# A nanobody on the strand face of a MoaD family protein

The nanobody covered a patch of β-strands and adjoining loops on a MoaD family protein from a Nitrososphaerales archaeon, a surface of aliphatic side chains mixed with charged and polar ones. All structures and outcomes described here were predicted by a model, and none was checked at the bench.

Target sequence: MIKTQVRLLGDLREAMGKEKLEIELSSNLSLKELIEDKLLRYEKLEEHLIDPATKKIRTDIIILVNERSIESSIESEIVKDGDIITLAPVVAGG

Starting nanobody: QVQLVESGGGLVQPGGSLRLSCAASGSTFGTITMGWYRQAPGKQRELVAHISSGGSTNYADSVKGRFTISRDNAKNTVYLQMNSLKPEDTAVYYCNEVIVVYARGRAQPYIGSDSWGQGTQVTVSS

In silico complex, binder last:
């Protein structure tokens, strides 16, 4: 059993009413699978995370695994036990 | 929601020292990069220093060698030791999360939250 946290910043936090989700997984998933299978089940999160025109994650969202921004695709990132995933919309003025 | 309380500011003469503290509420403090920003009158807020959860530090050129950022994860606190203070260091100092994006050997910092504390005033004047 793998335990991971997802931090929601900016409008994602406001939409969900929470800063953090705790997710249990039965196996290692890619970051894409975590997002699609676990996170997009939340209607408010799906509405704010996915660009409806492209049907992809908004391009202004920075994704971190622990304090490291991902440079590869979300398909190649494997979520491990204890990982903290951060979804951070870029703040205006930055 | 994380709340940030800055303290330790004051009036000092040039060459003096101050130690700033930032108390953060919330369970994620020990896992995020924190930083100090400052804003002088009529100027934009600027990043002064940041420190990762593992203790890796970075400083703006204007304070390098004079300021030291540190953290105490058990107390959810970040510190800024400011030595050899100059009138140009006069500002309101704020702490916040820093989101660092690493690409092609370069680090680009972003402000992690649009929620700011009240800050702490540092005034360096004779």
């Amino acid at each position: 059993m793998i335990k991971t946290q997802v931090r929601l910043l900016g409008d994602l936090r406001e939409a969900m009413g929470k800063e953090k989700l705790e997710i249990e997984l039965s196996s290692n998933l890619s970051l894409k699978e975590l997002i699609e299978d676990k996170l997009l089940r939340y209607e408010k999160l799906e509405e704010h995370l996915i660009d409806p025109a492209t049907k992809k994650i908004r391009t202004d969202i920075i994704i971190l695994v622990n304090e490291r921004s991902i440079e590869s695709s979300i398909e190649s990132e494997i979520v491990k036990d204890g990982d903290i995933i951060t979804l951070a919309p870029v703040v205006a003025g930055g | 929601q994380v709340q940030l309380v800055e303290s330790g500011g004051g009036l000092v003469q040039p060459g003096g020292s101050l130690r700033l503290s930032c108390a953060a509420s919330g369970s994620t403090f020990g896992t995020i990069t924190m930083g100090w920003y400052r804003q002088a009158p009529g100027k934009q807020r600027e990043l002064v220093a940041h420190i990762s959860s593992g203790g890796s530090t970075n400083y703006a050129d204007s304070v390098k060698g004079r300021f030291t950022i540190s953290r105490d994860n058990a107390k959810n606190t970040v510190y800024l030791q400011m030595n050899s203070l100059k009138p140009e260091d006069t500002a309101v100092y704020y702490c916040n999360e820093v989101i660092v994006v690493y690409a092609r050997g370069r680090a680009q910092p972003y402000i992690g939250s649009d929620s700011w504390g009240q800050g702490t005033q540092v005034t360096v004047s004779s």

Numbering runs sequentially along each chain, with no antibody scheme. The target's strands offered hydrophobic I62, L64 and I84 along with basic R7 and K20, while its loops supplied E67, S69 and V90. From the nanobody's CDR3, I99, V101 and Y110 gathered around target I62, E97 paired with target R7, and the Y102 backbone bonded to target S69. From CDR1 and CDR2, S27 hydrogen-bonded to target K20, T31 rested on target I84, and T33 and S53 both held target E67.

Each round made changes to the current lead, the best nanobody up to that point, and was judged against it.

## Round 1: I99L and A103V

In CDR3, I99 lay against target I62 and L64, while A103 only grazed target E71. Predicted affinity fell steeply. The variant could not be placed reliably on the target, so the structure offered no way to apportion the loss.

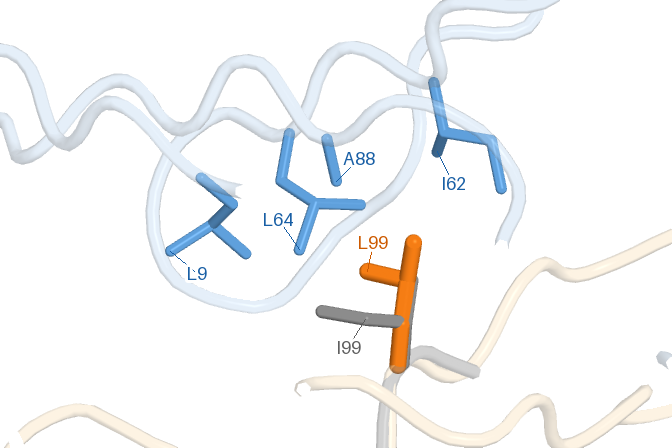
I99L laid onto the earlier pose, with the old side chain gray, the new one orange and target L9, I62, L64 and A88 blue. Here and below, any dashes link polar atoms that lie close in one sampled model; only those that persist from model to model count as bonds in the text.

## Round 2: E97D and I111L

Binder E97 formed the salt bridge to target R7, and I111, also in CDR3, had no lasting contact. The pair was inferior by the score, and no dependable pose emerged. Aspartate keeps the charge but is one methylene shorter, so it may have reached the arginine poorly, although I111L could also have contributed.

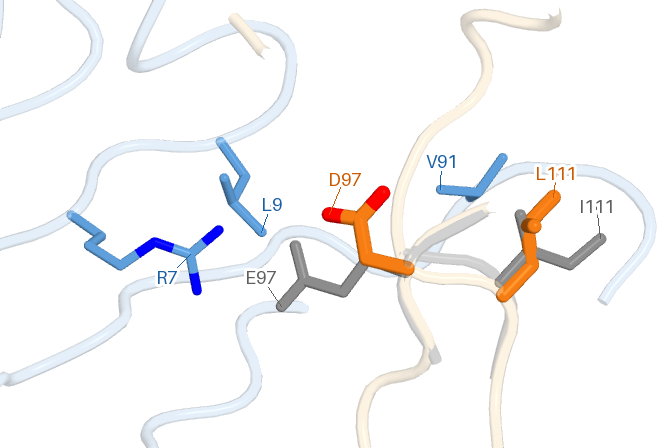
E97D and I111L overlaid on the earlier pose, with target R7, L9 and V91.

## Round 3: I99L

This time the isoleucine touching target I62 and L64 was changed alone. The predicted effect was negative, and the binding geometry was uncertain. Leucine has the same volume but branches farther from the backbone, which suggests a problem of shape in this version of the loop. The steeper fall in round 1 implied an added cost from A103V.

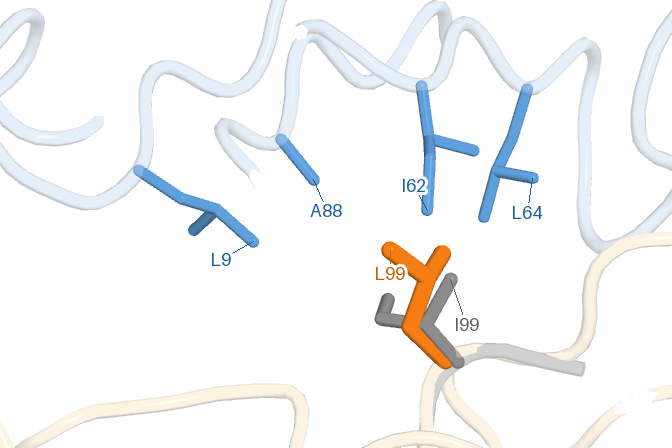
I99L superimposed on the earlier pose among target L9, I62, L64 and A88.

## Round 4: A103R and R104L

Both of these CDR3 residues brushed target E71. Predicted affinity stayed about level, and the changes were not kept. The nanobody shifted, and neither new side chain held a steady contact, so moving the arginine one position along produced no stable salt bridge to the glutamate.

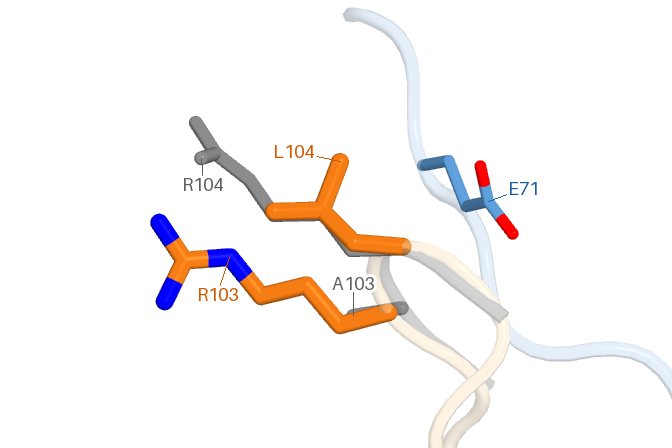
A103R and R104L with target E71.

## Round 5: E97T

The binder glutamate paired with target R7 became threonine. This was predicted to diminish binding greatly, and it left no trustworthy pose. A short, neutral side chain cannot form the salt bridge. Together with the milder loss in the aspartate variant, this suggested that charge mattered here, and perhaps reach as well.

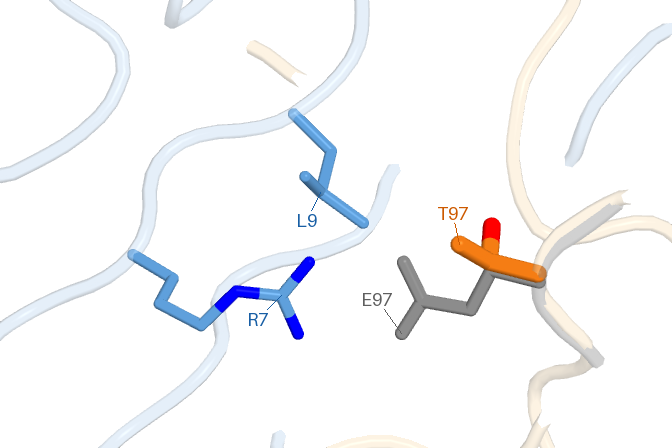
E97T laid onto the earlier pose, with target R7 and L9.

## Round 6: S53M

In CDR2, S53 hydrogen-bonded to target E67 through both its backbone and its hydroxyl. With methionine, predicted affinity fell. The model settled on no clear arrangement, but a plausible cause was the loss of a small donor well suited to a carboxylate.

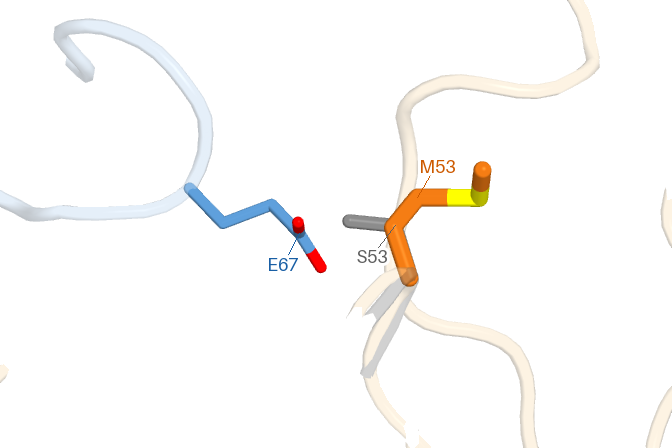
S53M overlaid on the earlier pose beside target E67.

## Round 7: V100R and R104N

Within CDR3, V100 skimmed target L64, E67 and S69, and R104 made slight contact with target E71. The variant was far inferior by the score. Its placement was unresolved, so crowding by the new arginine beside the hydrophobic strands is only a guess, and the two changes cannot be separated.

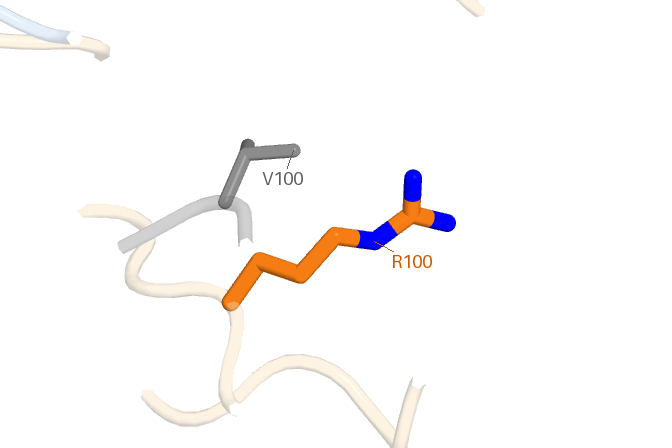
V100R on the earlier pose, with no target residue near enough to draw.

## Round 8: I32N and Y102M

I32 of CDR1 lightly touched target R7 and E67, while Y102 of CDR3 bonded through its backbone to target S69. Together the changes had a negative predicted effect, with no reliable pose. Methionine could in principle keep a backbone bond, so the cost may have come from losing the ring or from unsettling CDR1 with a polar residue.

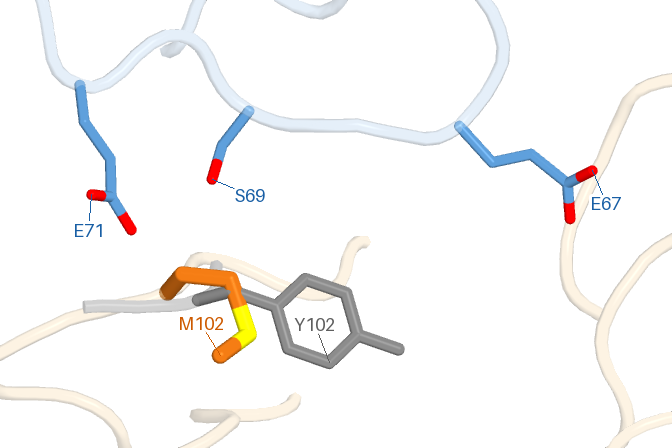
Y102M superimposed on the earlier pose, with target E67, S69 and E71.

## Round 9: V101G and I111A

V101 in CDR3 sat against target I62 and S69, whereas I111 had no consistent partner. Predicted affinity rose, and this variant became the current lead.

G101 kept only a light touch on the same two residues, but the nanobody shifted and gained contacts elsewhere. Its Q1 backbone bonded to target E19, I99 reached target A88, and Y102 settled against target E71. A smaller, more flexible residue may have let the loop reseat, though neither change was tested alone.

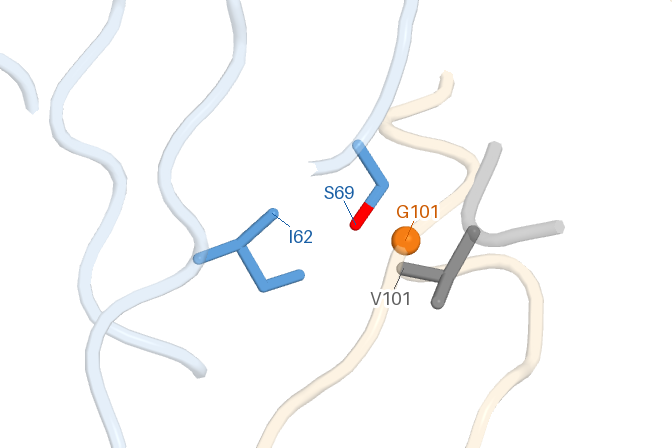
V101G next to target I62 and S69.

## Round 10: S53Y and Y110H

Binder S53 gripped target E67, and Y110 covered target I62 and V90. The combination was predicted to diminish binding. Y53 kept the backbone bond but lost the side-chain one, while H110 retained the tyrosine's packing partners. The missing serine hydroxyl would fit round 6, but a smaller, more polar ring at 110 may also have cost something.

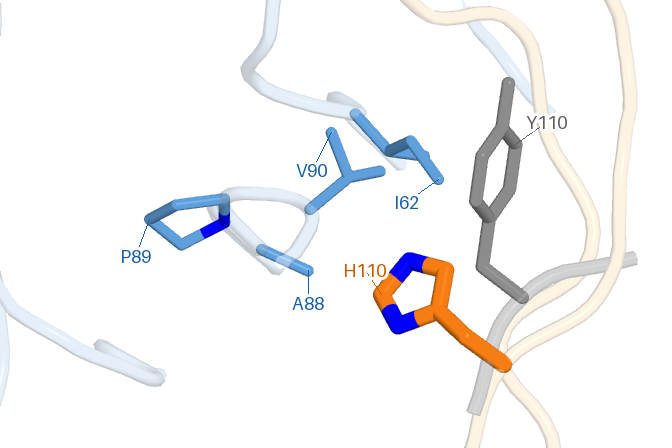
Y110H with target I62, A88, P89 and V90.

## Round 11: I99L

In the current lead, binder I99 contacted target L9, I62, L64 and A88. Leucine was predicted to boost binding greatly, and it was carried forward with V101G and I111A.

L99 lay against target L9, I62 and L64 and no longer against A88, so the contacts alone did not explain the gain. The same change had been unfavorable in round 3, and only V101G and I111A distinguished the two backgrounds. Presumably the reseated loop presented position 99 at an angle that suited leucine's branching.

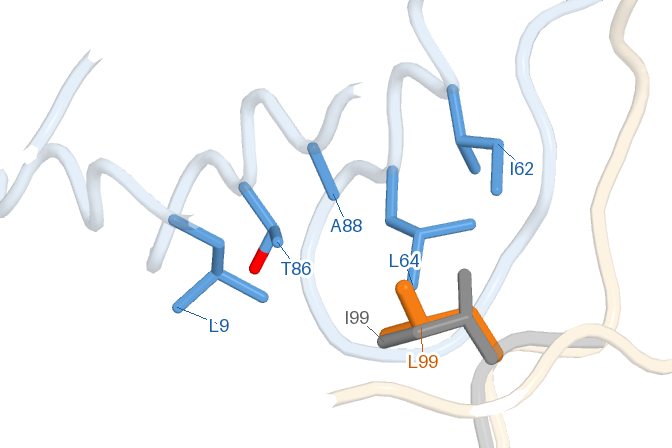
I99L among target L9, I62, L64, T86 and A88.

## Round 12: L99G and Y102E

Binder L99 occupied the patch formed by target L9, I62 and L64, and Y102 bonded to target S69 while leaning on E71. Predicted affinity fell sharply. The nanobody adopted a different pose, in which G99 had no steady contact and E102 kept only the backbone bond. Stripping away the hydrophobic side chain and bringing an acid near a target glutamate were both plausible penalties.

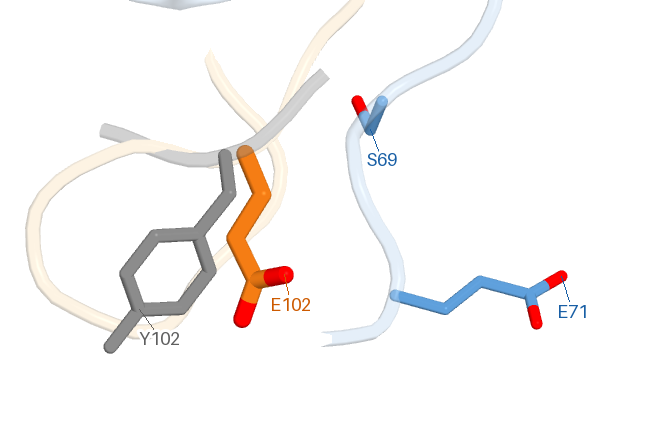
Y102E with target S69 and E71.

## Round 13: T31L and S53Y

T31 in CDR1 rested on target I84, and S53 in CDR2 bonded to target E67. The predicted effect was strongly negative. Neither replacement held on to the target, and binder L99 lost its contact with target L64. Bulkier residues in these two loops may have disturbed the seating of CDR3 as well.

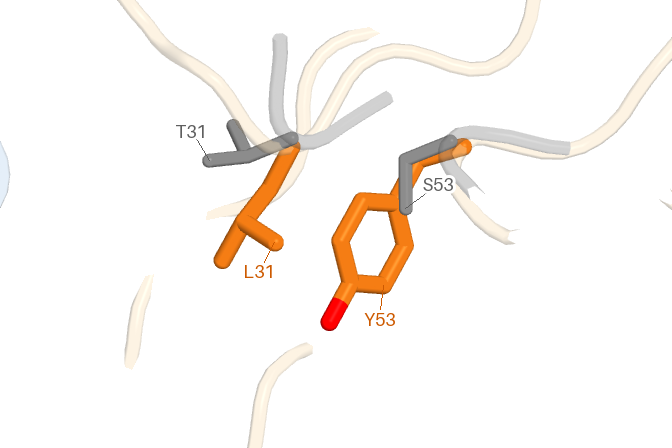
T31L and S53Y with the old binder laid onto the new pose and no target residue close enough to draw.

## Round 14: S52R and Y102D

S52 of CDR2 just reached target E67, while Y102 of CDR3 engaged target S69 and E71. By the score, the variant was far inferior. In a different pose, R52 formed a salt bridge with target E71 and bonded to the backbone of target T59 and I61, while D102 had no stable partner. The arginine's new bonds apparently did not make up for the arrangement they replaced.

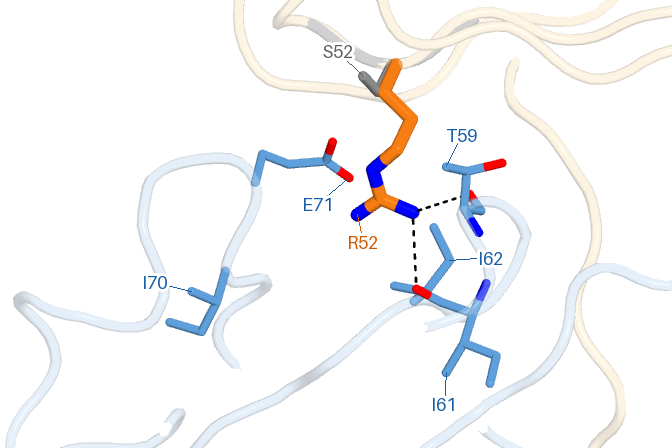
S52R with the old binder laid onto the new pose, near target T59, I61, I62, I70 and E71.

## Round 15: D114N

Near the end of CDR3, D114 lay against target V91. Swapping the acid for its amide was predicted to diminish binding severely. The nanobody docked differently, with N114 bonding to the backbone of target L8 and G10 and touching target L9 and R13. The original packing contact did not explain such sensitivity; perhaps the charge helped organize the base of the loop.

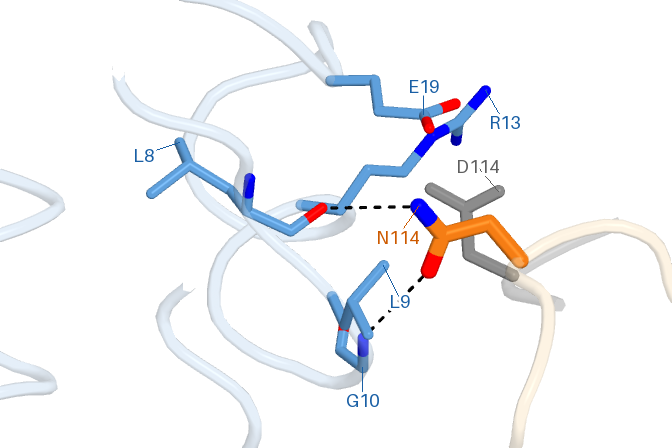
D114N with the old binder laid onto the new pose, near target L8, L9, G10, R13 and E19.

## Round 16: L99E and Y102S

These changes replaced the binder leucine on target L9, I62 and L64 and the tyrosine beside target S69 and E71. There was a large fall in predicted affinity, and no convincing pose was found. Burying a carboxylate among aliphatic side chains would probably be costly, though the loss of the ring at 102 may have added to it.

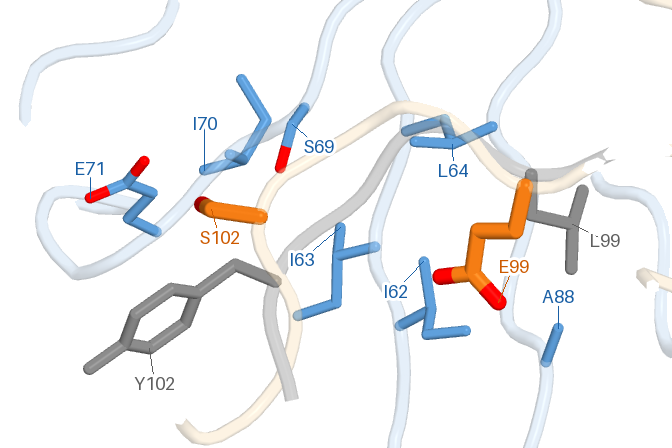
L99E and Y102S overlaid on the earlier pose, with target residues including I62, L64, S69 and E71.

## Round 17: Y110V

The ring of Y110 in CDR3 spanned target I62 and V90. Valine had a strongly negative predicted effect and left the pose in doubt. Hydrophobic character alone seemed insufficient, probably because a short, branched side chain could not cover both partners.

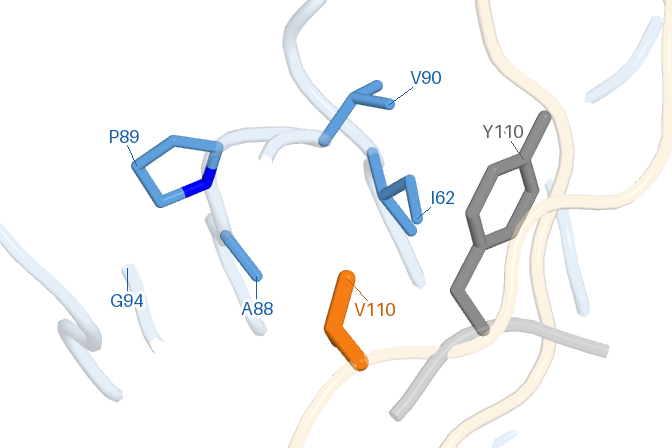
Y110V with target I62, A88, P89, V90 and G94.

## Round 18: Y110S

The same tyrosine, lying over target I62 and V90, now became serine. Predicted affinity fell a long way. S110 touched target A88 and bonded to the backbone of target P89. As the nanobody shifted, its framework residues Y37 and L47 met target V91, and its E46 met target A92. Meanwhile, binder T31 left target I84 and T33 lost its bonds to target E67. The large ring therefore seemed to help hold the orientation that kept CDR1 engaged.

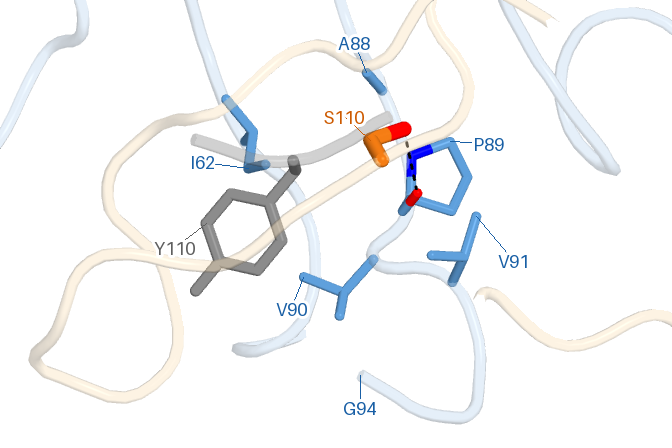
Y110S with target I62, A88, P89, V90, V91 and G94.

## Round 19: P109R

P109 in CDR3 made only glancing contact with target G94. The arginine variant proved inferior by the score. R109 found no steady partner, binder L99 lost target L64, and binder R104 lost its packing against target V90. Proline's rigidity may have been supporting contacts elsewhere along the loop.

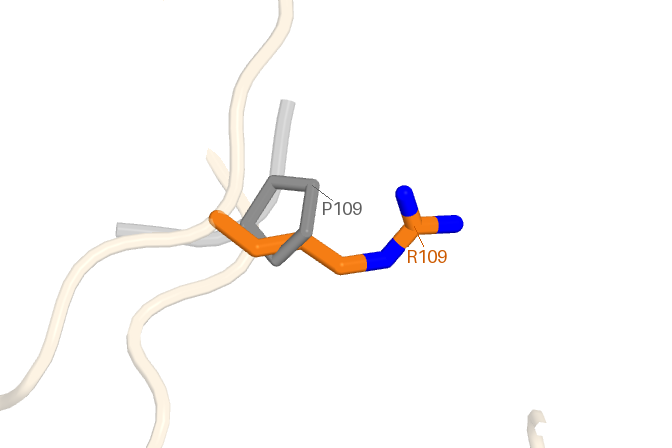
P109R, with no target residue close enough to be drawn.

## The overall best design

The lead from round 11, carrying I99L, V101G and I111A, was the best overall. It was far superior to the start by the score, and its interface was modelled with confidence.

Final nanobody: QVQLVESGGGLVQPGGSLRLSCAASGSTFGTITMGWYRQAPGKQRELVAHISSGGSTNYADSVKGRFTISRDNAKNTVYLQMNSLKPEDTAVYYCNEVLVGYARGRAQPYAGSDSWGQGTQVTVSS

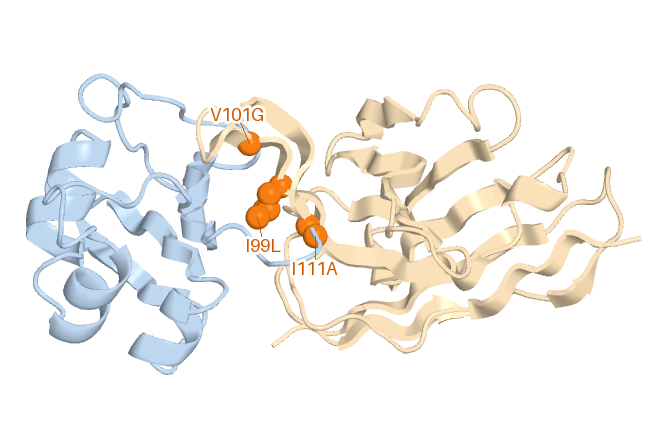
The whole final complex, with the target pale blue, the binder pale orange and the side chains that differ from the start as orange spheres.

## What this target wants from a binder

The predictions favored a hydrophobic center, with an aliphatic residue at binder position 99 on target L9, I62 and L64, and tyrosine at 110 across target I62 and V90. Leucine was preferred at 99 only once G101 and A111 were present, so a rejected change can deserve another look after its loop has moved.

Around that center, they favored glutamate at binder 97 for target R7 and a small hydroxyl at 53 for target E67. The best design also kept binder T33 on that glutamate, T31 on target I84, Y102 beside target S69 and E71, and A103 and R104 against target D60, although none of these was tested alone. Binder P109 and D114 were worth retaining despite their modest contacts.

The predictions disfavored removing the charge at binder 97 or 114, enlarging 53 and shrinking 110. Variants with glycine or glutamate at 99, or an acid at 102, also fared badly, though always as paired changes. New hydrogen bonds and salt bridges brought no predicted benefit when they came with a wholly different pose.